Scientist: The target is a YbjN domain-containing protein from Mesorhizobium, possibly a single domain of it: MRATLSIFIAGLALACLASKARAEDAEILQTPDPATVLDIAKGFGSARMGKDDNGDPMISGRVEGVKYVIYFYGCEDHENCKSLQFSTGYTDPLTADQANAWNAKYRWVKAYSGDGSNFKMDVSFAGGITRANLEEQFSNWNAMAGNIKDFVNGK

The starting design is a 66-residue minibinder: GEESIDFSAVEKKIIVAAGRQLGKEEGDDTSDVSDDQIAWIVYMYIKNPDNRKEVEKLVREQLAKQ

The two are predicted to dock like this:
């Protein structure tokens, strides 16, 4: 009796945990809550909460040996932000032709020249997105960070 | 107080050393990150005035080691 009941209780607990995990993945995120975004970022590498030059939330992170930031945009009084932008760069500049070569080859992340090199990926939360979709955006960024490092080293 | 730092006049090697020290103090191992990336993140970080003051202290410490 006790062993059979314990197996049944353990099986129900595992089923409940799996159901809760699926519910979290399907959760609709109407806005980029900073704590939620930071939690996901920490699943891909080191990450911490900070502030940008306007005082809005900003995450600083590292994936694949590439430092990056996530800007929060569309904020009201530094809160209730509406979209994200992943950003990385290098002080060594791109030429316009190098930026165009990147943009012609890769999806998700745009490149442009300036004082240095710039690589950015925007995520809109308009209409809501699932947590799983946001995790996929982080996965895309992680993959592209590796390509960015190779591209900059090879140029 | 100490005088503010003109970061555009600071040698890149000093900016990088300060940036790696900042990462170390936050528990982040930056050994897999290039010098150019460290410099880039420092320049982004110091756009916030409180962050700038924090980095100024680290730069002064690095300069004192010269």
């Amino acid at each position: 009796m006790r062993a059979t009941l314990s197996i049944f209780i353990a099986g129900l607990a595992l089923a409940c945990l799996a159901s809760k995990a699926r519910a979290e993945d399907a959760e609709i995120l109407q806005t980029p809550d900073p704590a939620t975004v930071l939690d996901i970022a920490k699943g891909f590498g080191s990450a911490r909460m900070g502030k940008d030059d306007n005082g809005d939330p900003m995450i600083s992170g590292r994936v694949e040996g590439v430092k990056y930031v996530i800007y929060f945009y569309g904020c009201e009084d530094h809160e209730n932000c509406k979209s994200l932008q992943f950003s990385t760069g290098y002080t060594d500049p791109l030429t316009a032709d190098q930026a165009n070569a990147w943009n012609a080859k890769y999806r998700w992340v745009k490149a442009y020249s300036g004082d240095g090199s710039n690589f950015k990926m925007d995520v809109s939360f308009a209409g809501g997105i699932t947590r799983a979709n946001l995790e996929e955006q982080f996965s895309n960024w992680n993959a592209m960070a590796g390509n960015i490092k190779d591209f900059v080293n090879g140029k | 107080g100490e005088e503010s730092i003109d970061f555009s006049a600071v040698e890149k090697k000093i900016i990088v050393a300060a940036g790696r020290q900042l990462g170390k103090e936050e528990g982040d191992d930056t050994s897999d990150v290039s010098d150019d990336q460290i410099a880039w993140i420092v320049y982004m970080y110091i756009k916030n005035p409180d962050n700038r003051k924090e980095v100024e202290k680290l730069v002064r410490e690095q300069l004192a080691k010269q």

How does it sit on the target?

Colleague: All the structures and outcomes here are computed predictions, and none is a laboratory measurement. The binder's second helix lies across the target's strands, with D36, Q37 and W40 along the target stretch from S87 to D92. The acidic loop before that helix meets target R62 and K67.

Scientist: What does the mutation E26W do in the binder's first helix?

Colleague: E26 rests against target R48 and forms a salt bridge with it. With tryptophan, predicted affinity rises, and this candidate becomes the running best. W26 still lies against R48, and the backbone of binder D29 gains a hydrogen bond to target R62. The salt bridge appears dispensable.

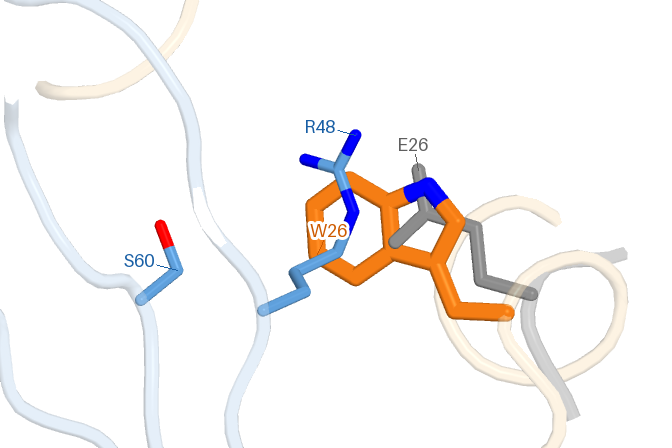
E26W beside target R48 and S60, with the old side chain gray, the new one orange and target residues blue. The close-ups each come from a single predicted structure, whose polar contacts are dashed; a bond that most other predictions lack is treated as absent in the text.

Scientist: What about D28R, in the binder's loop?

Colleague: D28 hydrogen-bonds to target S46 and pairs with the charges of R62 and K67. Predicted affinity falls sharply, so the aspartate stays. Arginine merely leans on S46, and binder D32 and V33 lose packing too. A positive charge is probably unwelcome beside two basic target residues.

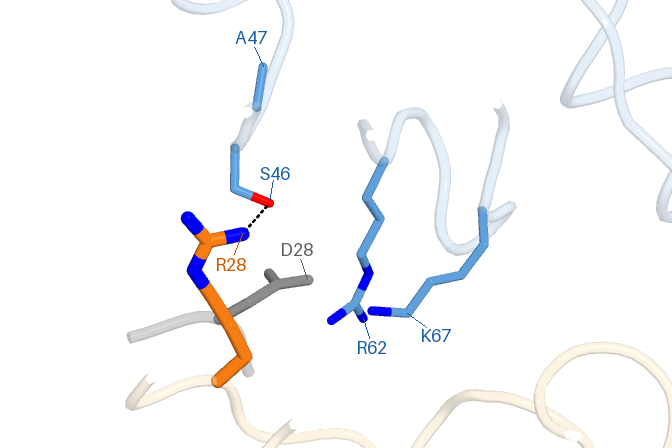
D28R with target S46, A47, R62 and K67.

Scientist: And Y45Q, in the second helix?

Colleague: Y45 only grazes target R48 and M58. Predicted affinity is about the same, and the mutation is not kept. Glutamine makes a hydrogen bond to target S60, which may only repay the cost of taking those polar groups out of water.

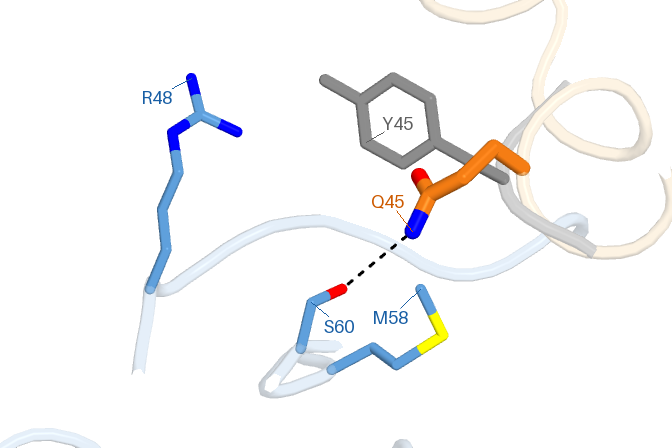
Y45Q near target R48, M58 and S60.

Scientist: How does D36L fare, earlier in that helix?

Colleague: D36 sits against target Y90 and T91, hydrogen-bonding to the T91 side chain and the backbone of T91 and D92, though D92 carries a like charge. There is a large fall in predicted affinity, and D36 remains. Leucine touches Y90 and D92 but makes none of those bonds, which likely matter more than relief from repulsion.

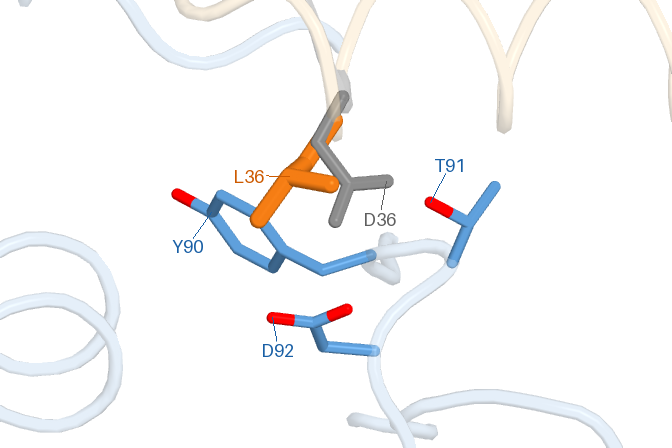
D36L with target Y90, T91 and D92.

Scientist: Back in the loop, what happens with V33Q?

Colleague: V33 nestles against target R62, G65 and K67. Predicted affinity falls, so valine is retained. Glutamine hydrogen-bonds to R62 and still touches G65, but among several shifts elsewhere, binder D28 loses its salt bridge to R62. The new bond may compete with a more useful one.

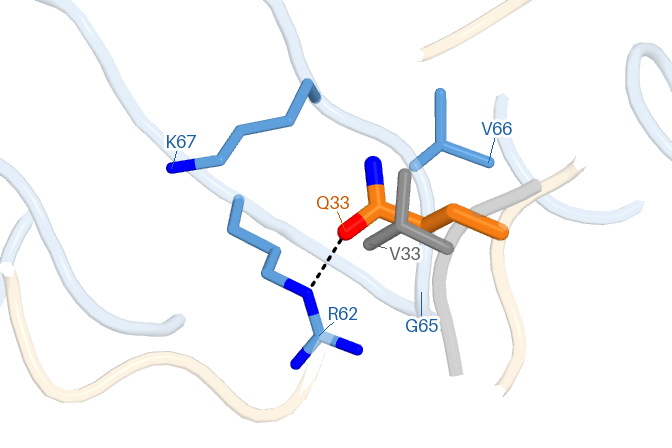
V33Q among target R62, G65, V66 and K67.

Scientist: What does D36I give?

Colleague: It replaces the same aspartate, with its hydrogen bonds to target T91 and D92. Predicted affinity falls, though less than with leucine, and the candidate is dropped. Isoleucine contacts target Y90 and D92 while its backbone bonds to T91, perhaps making up part of the loss.

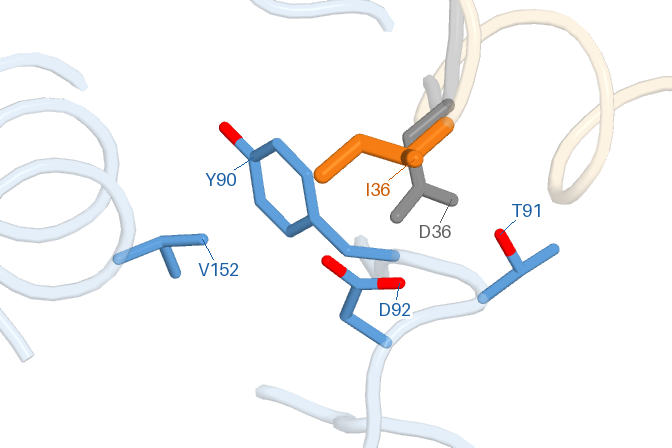
D36I with target Y90, T91, D92 and V152.

Scientist: And I41V, further along the second helix?

Colleague: I41 leans on target K67. The mutation leaves predicted affinity essentially level, and isoleucine stays. Valine keeps that contact, while binder M44 gains packing against target M58 and V69. Losing one methyl group seems to cost little here.

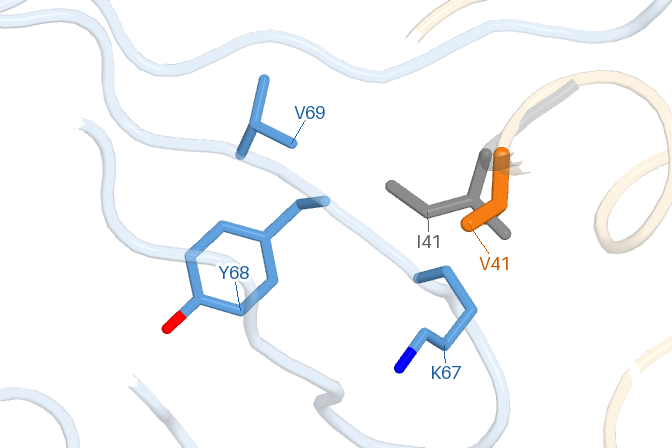
I41V beside target K67, Y68 and V69.

Scientist: What about its neighbor, with W40L?

Colleague: W40 covers the target strand from S87 through Y90. Predicted affinity falls steeply, so the tryptophan is kept. This candidate cannot be placed reliably on the target, leaving no new contacts to describe. Plausibly the broad ring fills space over target G89, which has no side chain, and leucine is too small to do so.

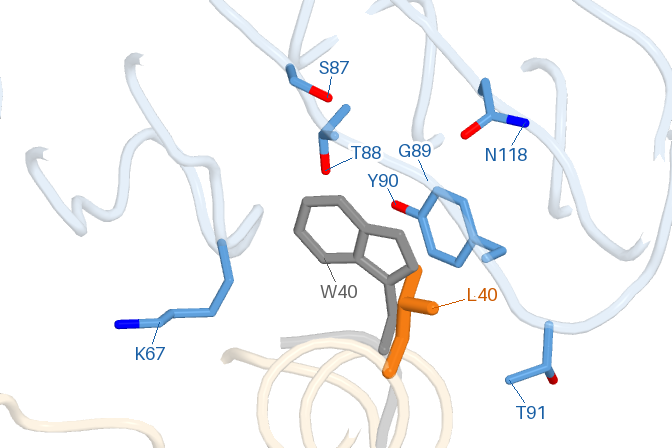
W40L with target K67, S87 through T91, and N118.

Scientist: How does the loop respond to D32H?

Colleague: D32 has a salt bridge to target R62 and touches G65. Predicted affinity hardly moves, and the running best stands. Histidine only brushes G65, so this salt bridge seems to contribute little, perhaps because binder D28 already pairs with R62.

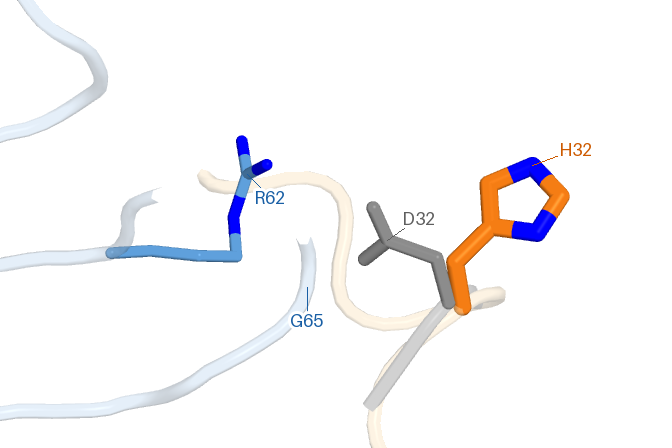
D32H near target R62 and G65.

Scientist: What comes of Q37N, in the second helix?

Colleague: Q37 fits against target V66, K67 and Y90, with hydrogen bonds to T88 and the backbone of K67 and G89. Predicted affinity rises, and Q37N joins E26W in the running best. Asparagine keeps those bonds while giving up V66. Binder D32 gains a backbone bond to target K149, and binder D36 trades some contacts for a backbone-to-backbone bond with T91. The shorter side chain may hold the same partners with less flexibility to lose.

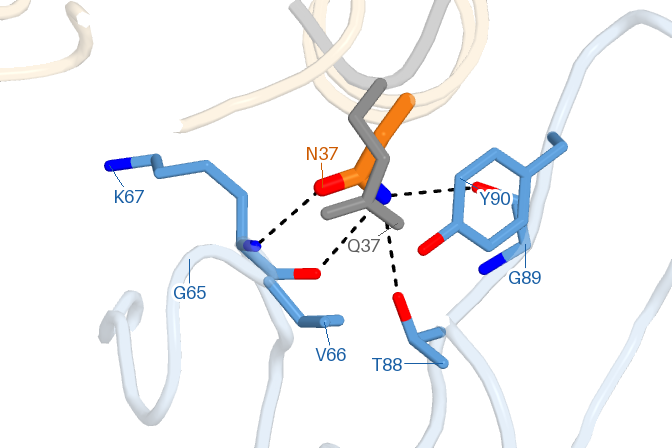
Q37N among target G65, V66, K67, T88, G89 and Y90.

Scientist: Returning to the first helix, what does W26Q do?

Colleague: W26 lies against target R48. Predicted affinity holds steady, and tryptophan carries forward. Glutamine packs there as well, which suggests that the earlier gain owes more to removing glutamate than to adding an aromatic ring. The contacts don't explain why.

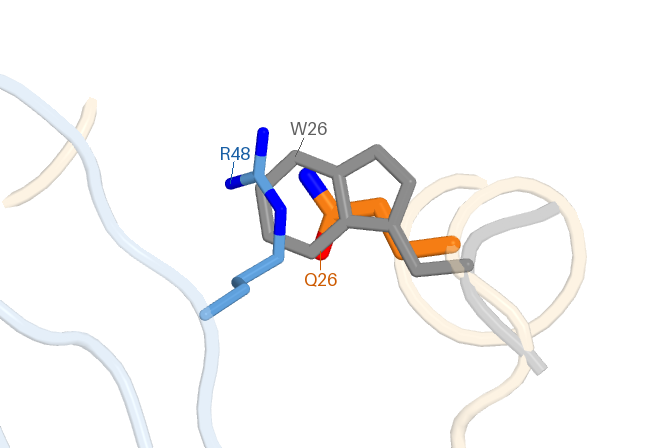
W26Q beside target R48.

Scientist: And D36I, now that the binder has N37?

Colleague: Here D36 touches target Y90 and bonds to T91 through both side chain and backbone. Predicted affinity falls a long way, so aspartate stays. No dependable bound arrangement emerges for this candidate. As with the earlier hydrophobic replacements, losing the side chain's hydrogen bonding is a likely cause.

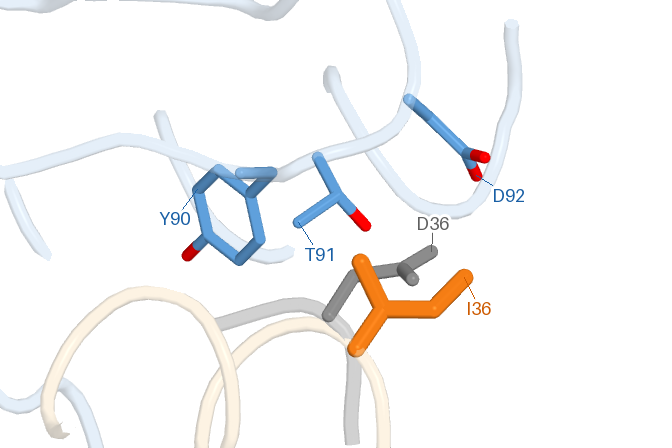
D36I with target Y90, T91 and D92.

Scientist: What happens with N37W?

Colleague: N37 bonds to target T88 and the backbone of K67 and G89, and touches K67 and Y90. The fall in predicted affinity is large, and asparagine remains. Tryptophan is modelled with those bonds intact and reaches target I148, K149 and V152. However, binder K12 and D36 each lose a bond to T91, and D32 loses its bond to K149. The bulk may push neighboring parts of the binder out of place.

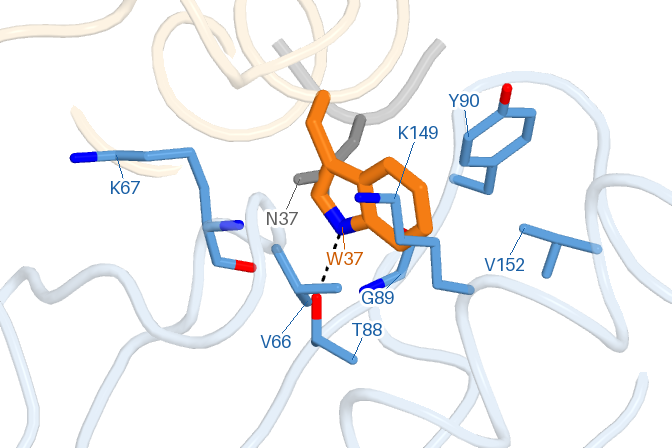
N37W among target V66, K67, T88, G89, Y90, K149 and V152.

Scientist: What about T30A, in the loop?

Colleague: T30 has no consistent contact with the target. Predicted affinity is much as before, and the mutation is set aside. Alanine skims target R62, while binder D28 gains packing against S46 and binder D32 loses its bond to K149. This position appears peripheral.

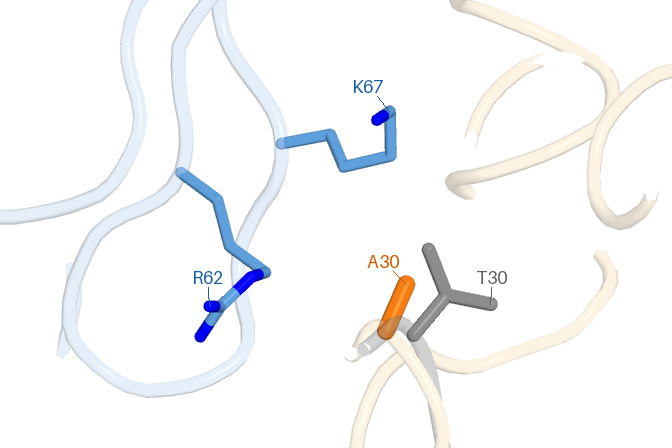
T30A near target R62 and K67.

Scientist: And A39S, in the second helix?

Colleague: A39 makes glancing contact with target T91. No real change in predicted affinity follows, so alanine stays. Serine adds a hydrogen bond to T91, which already has binder partners in K12 and D36 and may gain little from another.

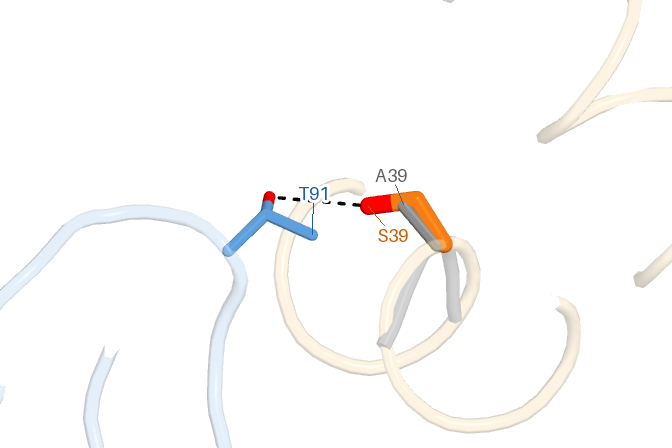
A39S beside target T91.

Scientist: How does I41F fare?

Colleague: In the running best, I41 touches target K67 and Y68. Phenylalanine makes predicted affinity rise, and it is carried forward with W26 and N37. The ring keeps K67 and exchanges Y68 for target S60 and V69. It probably covers this part of the sheet better than either isoleucine or valine.

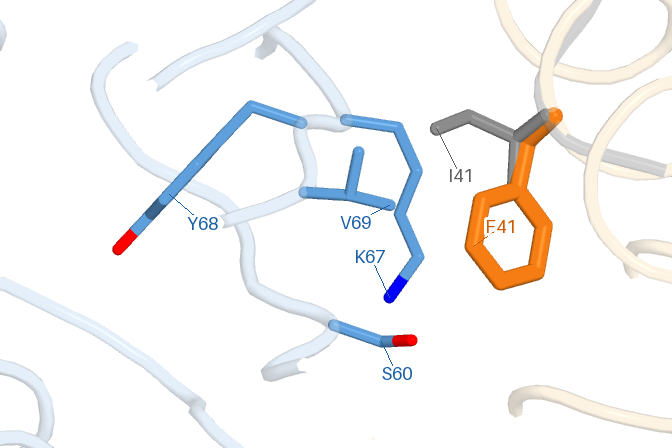
I41F with target S60, K67, Y68 and V69.

Scientist: What does N37Y do on that background?

Colleague: N37 still links target T88 with the backbone of K67 and G89. Predicted affinity falls heavily, and the running best is unchanged. Tyrosine rests on target V66, G89 and Y90 without those hydrogen bonds, and binder D36 loses its backbone bond to T91. As with tryptophan, a large ring seems to unsettle the surrounding fit.

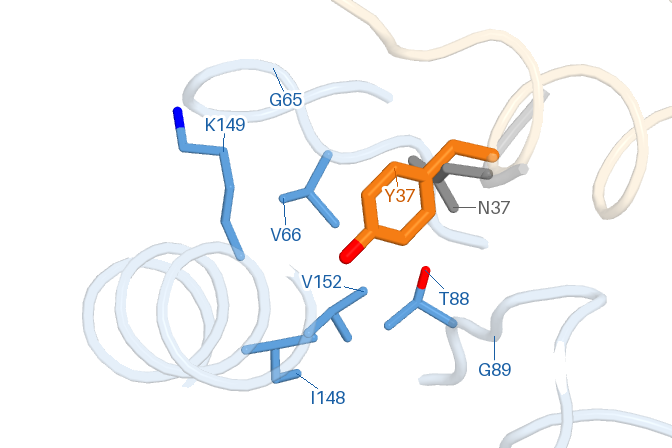
N37Y among target G65, V66, T88, G89, I148, K149 and V152.

Scientist: And M44Q, in the same helix?

Colleague: M44 lies on a hydrophobic patch of target M58, V69 and Y71. Predicted affinity stays roughly where it is, and methionine is kept. Glutamine has only faint contact with Y71, so the methionine's packing seems to add little.

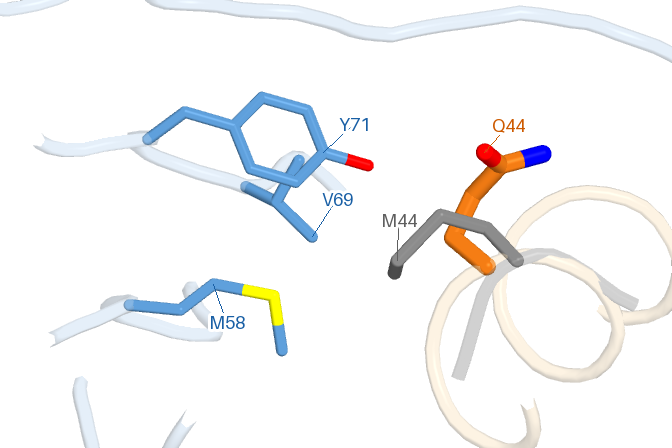
M44Q near target M58, V69 and Y71.

Scientist: Which design comes out best overall?

Colleague: The one combining E26W, Q37N and I41F, whose predicted affinity is far above that of the start and whose interface is modelled with confidence: GEESIDFSAVEKKIIVAAGRQLGKEWGDDTSDVSDDNIAWFVYMYIKNPDNRKEVEKLVREQLAKQ

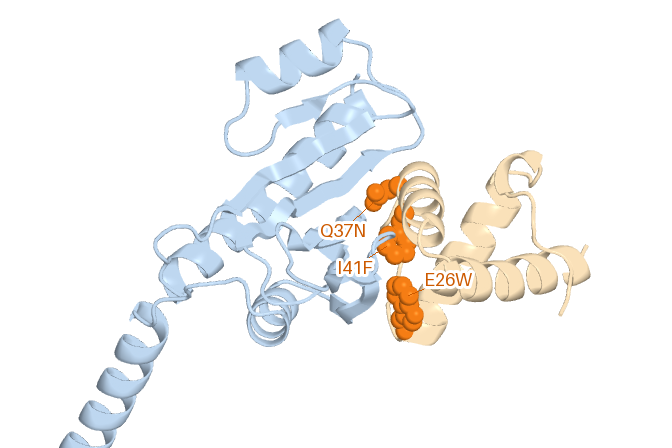
The final complex, with the target pale blue, the binder pale orange and side chains that differ from the start as orange spheres.

Scientist: So what does this target want from a binder?

Colleague: The predictions favor a helix laid across its strands, with binder positions 36, 37, 40 and 41 carrying the interface. They prefer aspartate at 36 to bond with target T91, and a compact amide at 37 to reach target T88 and the nearby backbone. Aromatic rings suit the other two: tryptophan at 40 over target S87 to Y90, and phenylalanine at 41 against target S60, K67 and V69. In the binder's loop, they favor an acid at 28 facing target R62 and K67, with valine at 33. At binder position 26, an uncharged residue appears preferable to glutamate.

They argue against a positive charge at binder position 28, glutamine at 33, aliphatic side chains at 36, bulky rings at 37 and shrinking 40 to leucine. Binder positions 30, 32, 39, 44 and 45 each tolerate the one replacement tried. An added contact does not by itself raise predicted affinity, especially when it displaces existing hydrogen bonds.